# Side-chain requirements for a nanobody against NLRP10

A helix-borne tryptophan, followed directly by two cysteines, distinguishes the site on human NLRP10 examined here. All structures and binding outcomes below come from a predictive model, and none from experiment.

Target sequence: SLVVLQGSAGTGKTTLARKMVLDWATGTLYPGRFDYVFYVSCKEVVLLLESKLEQLLFWCCGDNQAPVTEILRQPERLLFILDGFDELQRPFEEKLKKRGLSPKESLLHLLIRRHTLPTCSLLITTRPLALRNLEPLLKQARHVHILGFSEEERARYFSSYFTDEKQADRAFDIVQKNDILYKACQVPGICWVVCSWLQGQMERGKVVLETPRNSTDIFMAYVSTFLPPDDDGGCSELSRHRVLRSLCSLAAEGIQHQRFLFEEAELRKHNLDGPRLAAFLSSNDYQLGLAIKKFYSFRHISFQDFFHAMSYLVKEDQ

Starting nanobody: EVQLVESGGGLVQPGGSLRLSCAASGFTFSHYAMAWYRQAPGKGRELVAGITSEGYTSYADSVKGRFTISRDNAKNTLYLQMNSLRPEDTAVYYCAAQRSGFYTWGRPDYWGQGTLVTVSS

The two are predicted to dock like this:
Amino acid sequence: SLVVLQGSAGTGKTTLARKMVLDWATGTLYPGRFDYVFYVSCKEVVLLLESKLEQLLFWCCGDNQAPVTEILRQPERLLFILDGFDELQRPFEEKLKKRGLSPKESLLHLLIRRHTLPTCSLLITTRPLALRNLEPLLKQARHVHILGFSEEERARYFSSYFTDEKQADRAFDIVQKNDILYKACQVPGICWVVCSWLQGQMERGKVVLETPRNSTDIFMAYVSTFLPPDDDGGCSELSRHRVLRSLCSLAAEGIQHQRFLFEEAELRKHNLDGPRLAAFLSSNDYQLGLAIKKFYSFRHISFQDFFHAMSYLVKEDQ
Amino acid sequence: EVQLVESGGGLVQPGGSLRLSCAASGFTFSHYAMAWYRQAPGKGRELVAGITSEGYTSYADSVKGRFTISRDNAKNTLYLQMNSLRPEDTAVYYCAAQRSGFYTWGRPDYWGQGTLVTVSS
């Protein structure tokens, strides 16, 4: 079967996709239904220069030799979760054309069109804006919309996010006393940002006396909590402002070129130290031929969108 | 160099409790999903509990309600609180880490060396 899971940025599509793989692995979800469930990040697919099924399986199985013959013996017992179809990068398509391949010949398109492994199950997550590009590839797809957290789901999220019950209760109480903040936590991505912010405040011994009033304030509270000074020995407040401008510049450049992965050199071009910015940027190492290369992305597309929007404000501060 | 170092194992009577810890280094801990596996003598490794980078937890049926997985991203440490221990929980417990971009849970990227938990009277 094929399911398309759609929702706006921050509605928890990636979190749900990863939750599903973990729940399958523990036996909680689809017991006995699948022999393998594979998570595939669409924004990282550009790193697969040869889009062969065996290479995809090798990447999903880590450094160990993938048991390809065993995996493919019963394709109807496989689930592929293709996360973030809207994040498929423009340079990926251009690289395919330069190698003489059409997008229709790529592994992702062959899977979605049911030309490769036509009996396997697919779950594709995407923002609605990408449906125009996805729908022509689909045959018999079930569409599901994510609407966000119920009130019960928000309470459960806070309980599971924090390491002890007292922290969870204090954090949830703060959020419940602000109707705007509580409603904003209906969006799981915002709920994560709020929980991370509150955890950071508690770890720093700070008392939360003022709460954010909108999504911009929520992101700014997170930034204020986690933004490190530059390591150049300057004034920490001026150094933090420079780092903020650099993050905005990186995000804006990425949006302009429809890119969601950045090489370490691109970070250096923007004077950004990736390891120091773990609260905002995630990274992975990839073996590409004989070289190991590190790539960075914003921890969530909502951060890239936020910093891009903010870039218009910081340009006035030349 | 990635390292996962487990501690907290030992001998405990049935009904007792233990808390396992896993100190992680060499990677950005907060970006990885983490899990505890166990391997009883003569059996394969089985997933006991997992926690995503976003904090979502999941448990095998055999330990649900008795074990609690948690993480402290500031200390780069993964925990497993094991309560109401039974003789069948006797195993070597392994800490494991899973990268974010391409995966299946049967094959984590990194493993610890393990810590032995023995539940016997």

Numbering is sequential along each chain, not by an antibody scheme. In the binder's CDR3 loop, F102 lies against that tryptophan, W59, and its hydrophobic neighbours, while G101 and Y103 pair with the target backbone at S41 and Y39. CDR2 meets the target helix bearing R18 and D23. Replacements are always in the binder, and each variant is built on and compared with the best design so far.

## 1. T52W, Y59Q and W105M

Combining T52W, Y59Q and W105M causes a large predicted loss. Originally, W105 covers target V21, L22 and A25, while the two CDR2 residues only graze the surface. The variant cannot be placed reliably. Loss of the broad indole ring is a plausible cause, but cannot be separated from the other changes.

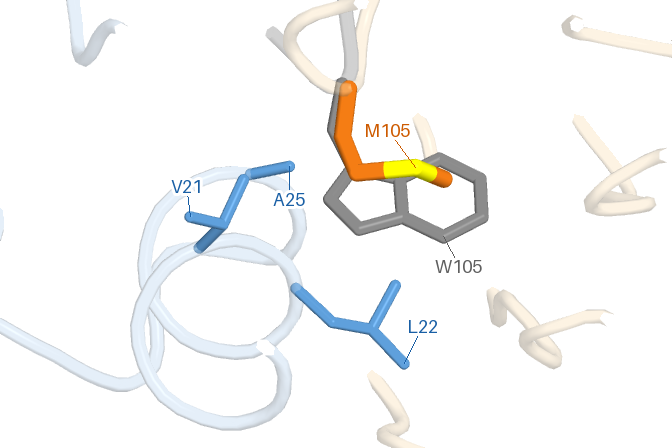
W105M beside target V21, L22 and A25, with the old side chain gray, the new one orange and target residues blue. Here and below, any dashes link polar atoms that lie close in one sampled model; the text follows the consensus of the predictions, so the two can differ.

## 2. Q98L and R107T

With Q98L and R107T in CDR3, the modelled interface deteriorates sharply. Q98 has no stable partner, whereas R107 rests against target C61 and P67. Threonine may cover that patch poorly, although no dependable pose emerges to confirm this.

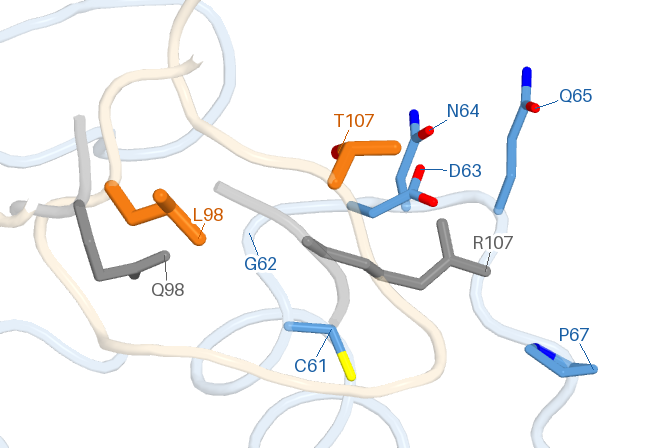
R107T and Q98L, with target residues including C61, D63 and P67.

## 3. Q98E, R107Y and D109R

The CDR3 replacements Q98E, R107Y and D109R yield a predicted gain and are carried forward. Y107 retains the contacts with target C61 and P67, R109 skims Q287 as well as G62, and position 98 remains unengaged. A ring may suit the nonpolar patch, but credit belongs to the combination.

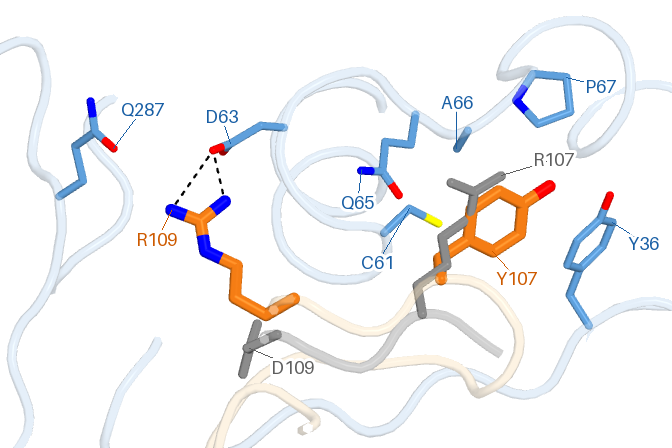
R107Y and D109R near target C61, P67 and Q287.

## 4. G101R

On its own, G101R is expected to hurt greatly. Arginine reaches target N284, D285 and Y286, but the backbone hydrogen bond to S41 disappears. The nanobody shifts, and its F102 leaves target V40, E44 and V45. Close backbone pairing probably allows no room for so large a side chain.

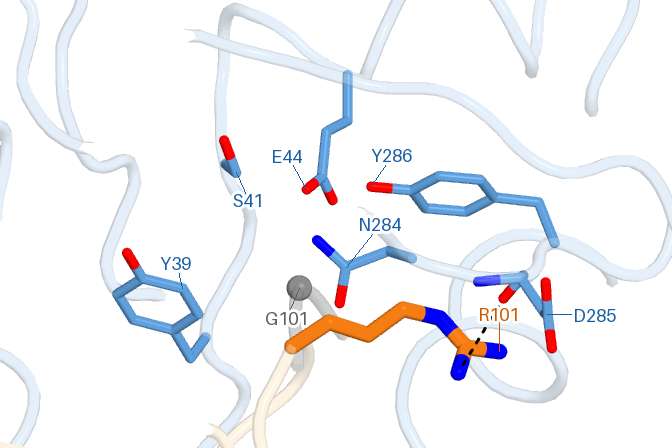
G101R among target S41, N284, D285 and Y286.

## 5. E98Q and Y110H

Pairing E98Q with Y110H leaves the prediction essentially unchanged, and the pair is not kept. Neither CDR3 position touches the target consistently, before or after. A new hydrogen bond from binder S100 to target E44 brings no evident benefit.

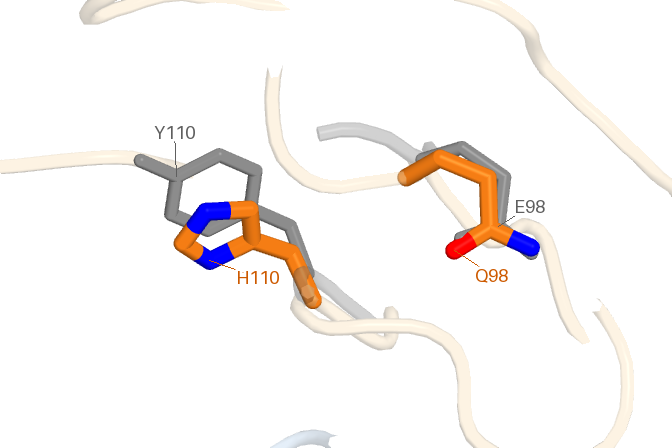
Y110H and E98Q, with no target residue close enough to draw.

## 6. H31E and E98Q

The modelled interface improves with H31E and E98Q, and both enter the best design so far. In CDR1, glutamate leans on target S282 just as histidine does, while the restored Q98 has no steady partner. The contacts do not explain this gain.

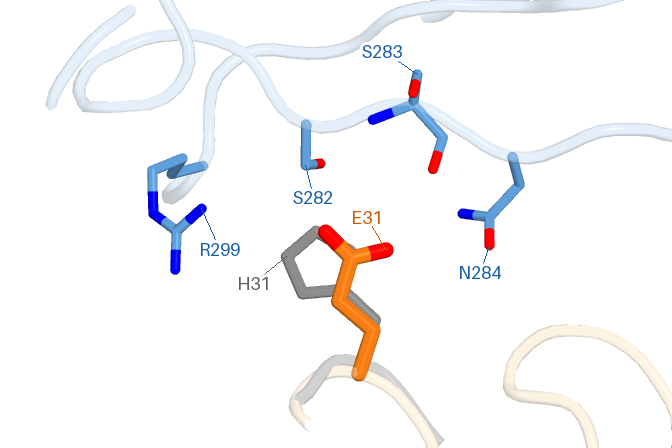
H31E beside target S282, S283, N284 and R299.

## 7. E31N, S100E and G106N

Together, E31N, S100E and G106N make little predicted difference and are set aside. N31 trades contact with target S282 for a hydrogen bond to the S283 backbone. Unlike glycine, N106 engages target W24, D35 and Y36. Position 100, previously in loose contact, forms a salt bridge with target R18, but binder E54 loses its own, suggesting an exchange of partners with no net benefit.

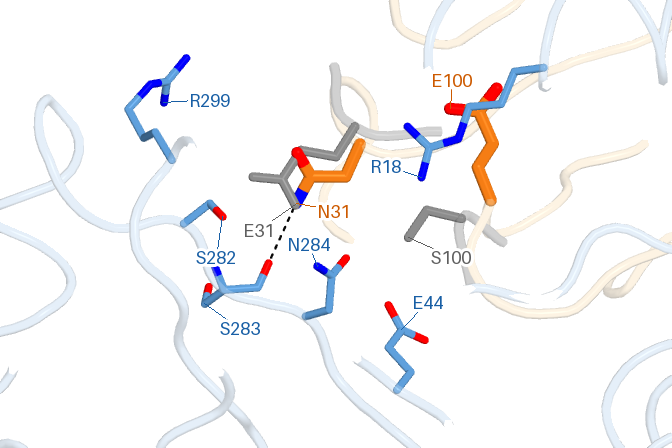
S100E and E31N with target R18, E44, S283 and N284.

## 8. E31H, S100E and T104N

A predicted loss is probable for E31H, S100E and T104N. H31 moves from target S282 to S283 and N284, and N104 preserves threonine's hydrogen bonds to the V37 and C60 backbones. E100 again pairs with target R18 but also approaches E44. Repulsion between these acids may contribute, as may the lost contact between binder F102 and target V45.

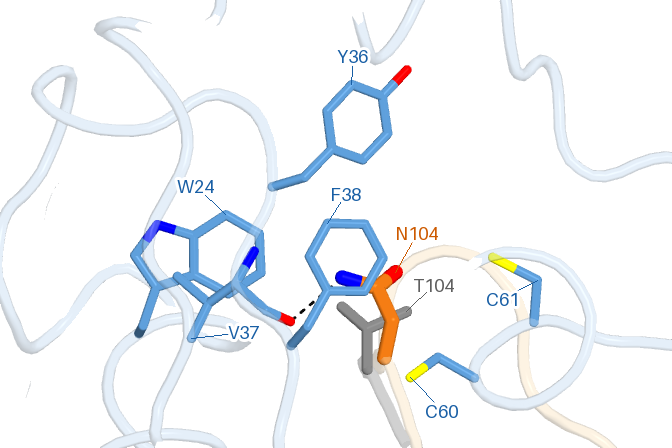
T104N among target V37, F38, C60 and C61.

## 9. E31H, S100M and Y110H

Under E31H, S100M and Y110H, the modelled interface probably deteriorates. H31 exchanges contact with target S282 for hydrogen bonds to S283 and N284. M100 settles against target N284, which serine only brushes, and position 110 stays uninvolved. Methionine may suit these polar surroundings poorly, but the contacts reveal no clear cause.

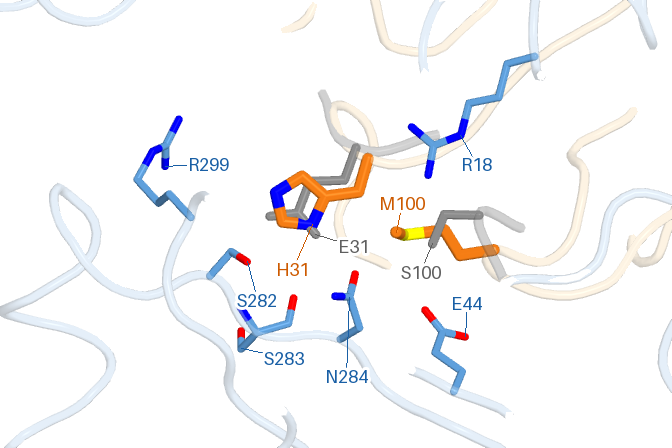
E31H and S100M near target R18, E44, S283 and N284.

## 10. Y107V and R109K

Introducing Y107V and R109K is expected to hurt. Valine keeps tyrosine's contact with target C61 and adds P67. Lysine replaces arginine's hydrogen bond to the W59 backbone with one to C61, and forms a salt bridge with target D63. However, binder Y56 loses its hold on target K19 and D23. That loss, or removal of the ring at 107, may outweigh the additions.

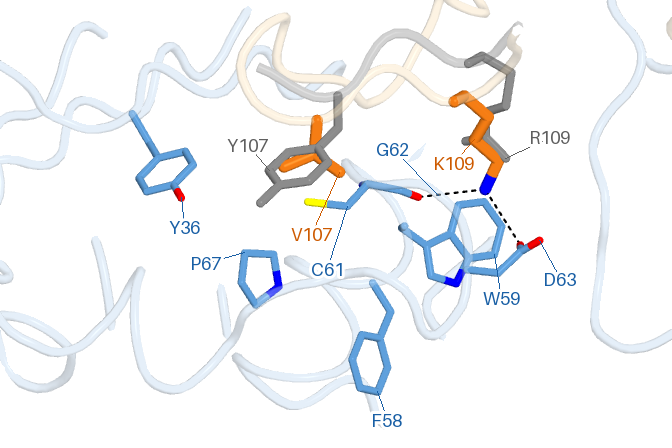
Y107V and R109K beside target W59, C61, D63 and P67.

## 11. G106N and Y107F

A slight predicted gain follows G106N and Y107F, and both are retained. Where glycine has no lasting contact, N106 lies against target W24 and Y36 and hydrogen-bonds to the D35 backbone. F107 extends tyrosine's contact with target C61 to Y36 and P67. The pair plausibly covers this partly aromatic surface more fully.

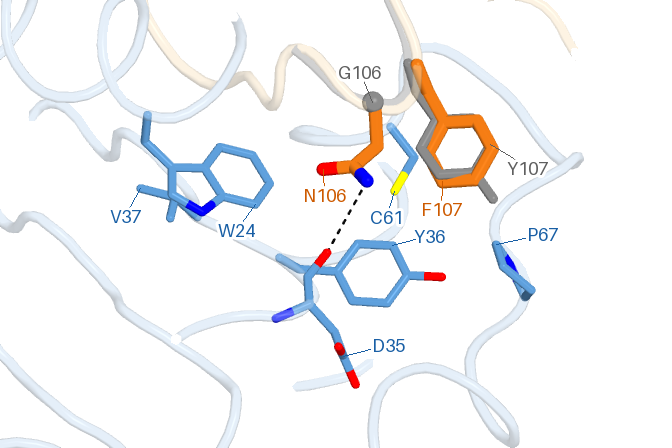
Y107F and G106N with target W24, D35, Y36, C61 and P67.

## 12. E31H

The single reversion E31H is predicted to be roughly neutral, so E31 stays. Glutamate only skirts target S282 to N284, whereas histidine contacts S282 and hydrogen-bonds to R299 and the A278 backbone. The richer contacts bring no advantage, and the result also cautions against crediting variant 6 to glutamate alone.

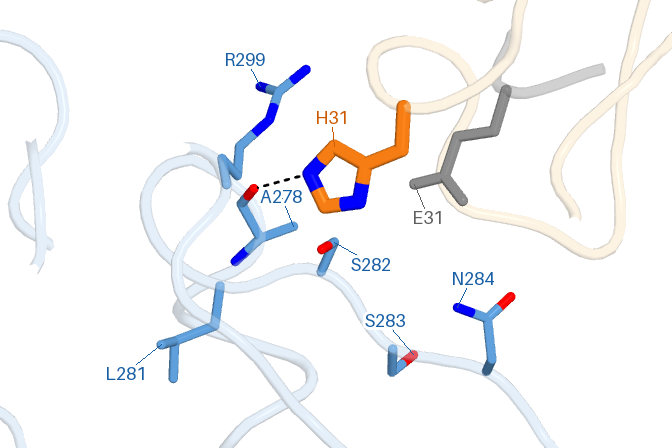
E31H near target A278, S282 and R299.

## 13. E31N, Y56S and S100E

The modelled interface holds level with E31N, Y56S and S100E, and none is adopted. Position 31 remains peripheral. In CDR2, serine keeps tyrosine's contact with target K19 but loses the hydrogen bond to D23. As in variant 7, E100 takes over the salt bridge to target R18 from binder E54.

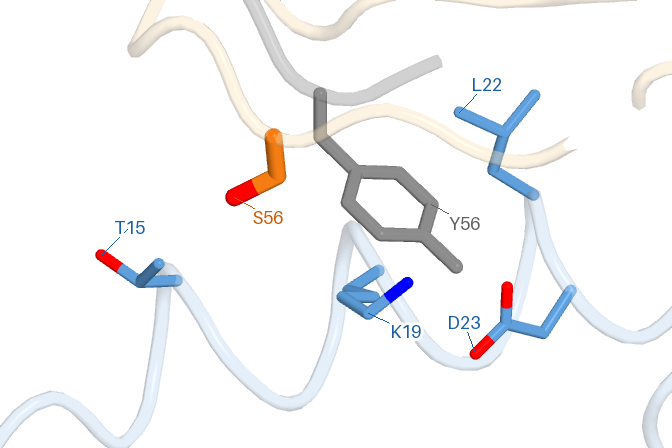
Y56S beside target T15, K19, L22 and D23.

## 14. R99E

Reversing a CDR3 charge with R99E produces no appreciable predicted change, and arginine remains. R99 lies along target W59 and hydrogen-bonds to its backbone, while glutamate merely grazes N284 and D285. Binder Y56 also loses target D23. New contacts elsewhere, including a hydrogen bond from binder S30 to target R299, may compensate.

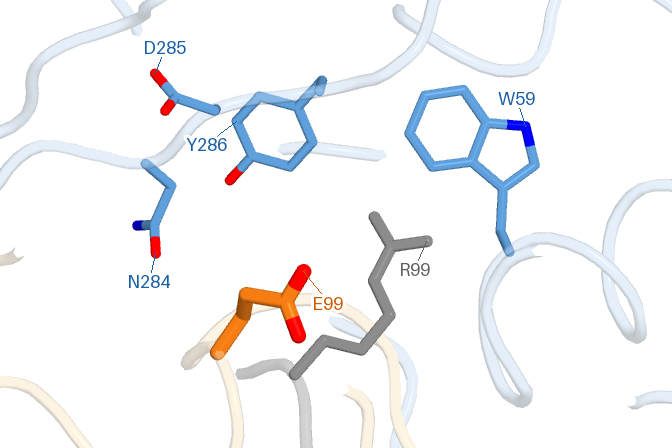
R99E with target W59, N284, D285 and Y286.

## The resulting design and the site's preferences

Variant 11 is the best overall, with a large predicted gain over the start and a confidently modelled interface. Its net replacements are H31E, G106N, R107F and D109R.

Final sequence: EVQLVESGGGLVQPGGSLRLSCAASGFTFSEYAMAWYRQAPGKGRELVAGITSEGYTSYADSVKGRFTISRDNAKNTLYLQMNSLRPEDTAVYYCAAQRSGFYTWNFPRYWGQGTLVTVSS

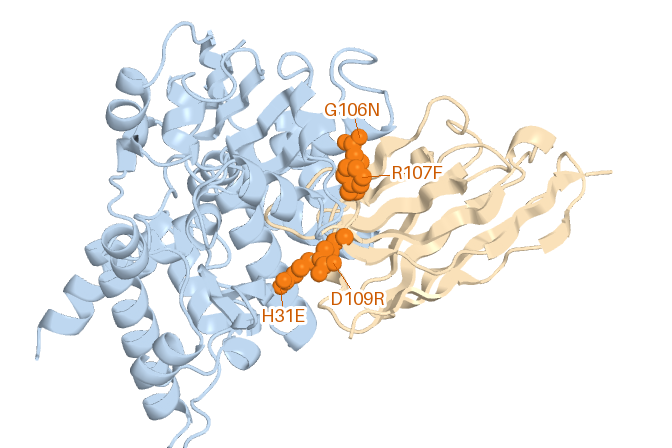
The final complex, with the target pale blue, the binder pale orange and side chains that differ from the start as orange spheres.

The predictions favor a CDR3 that pairs its backbone with the target strand from V37 to S41 and covers nearby nonpolar surfaces with aromatic rings. Binder F102 sits against target W59, Y103 against Y39, W105 against V21 and L22, and F107 against C61 and P67, although F102 and Y103 are never varied. Asparagine at 106 and arginine at 109 accompany gains, but only in combinations. In CDR2, acidic E54 meets target R18, while the hydroxyl-bearing Y56 and S58 hydrogen-bond to D23.

Binder positions 31 and 99 tolerate the single replacements tried, and extra contacts do not guarantee a gain. The clearest predicted preference is to keep glycine at 101 and avoid a bulky residue such as arginine. More tentatively, the predictions favor leaving position 100 small and avoiding non-aromatic replacements at 105 and 107.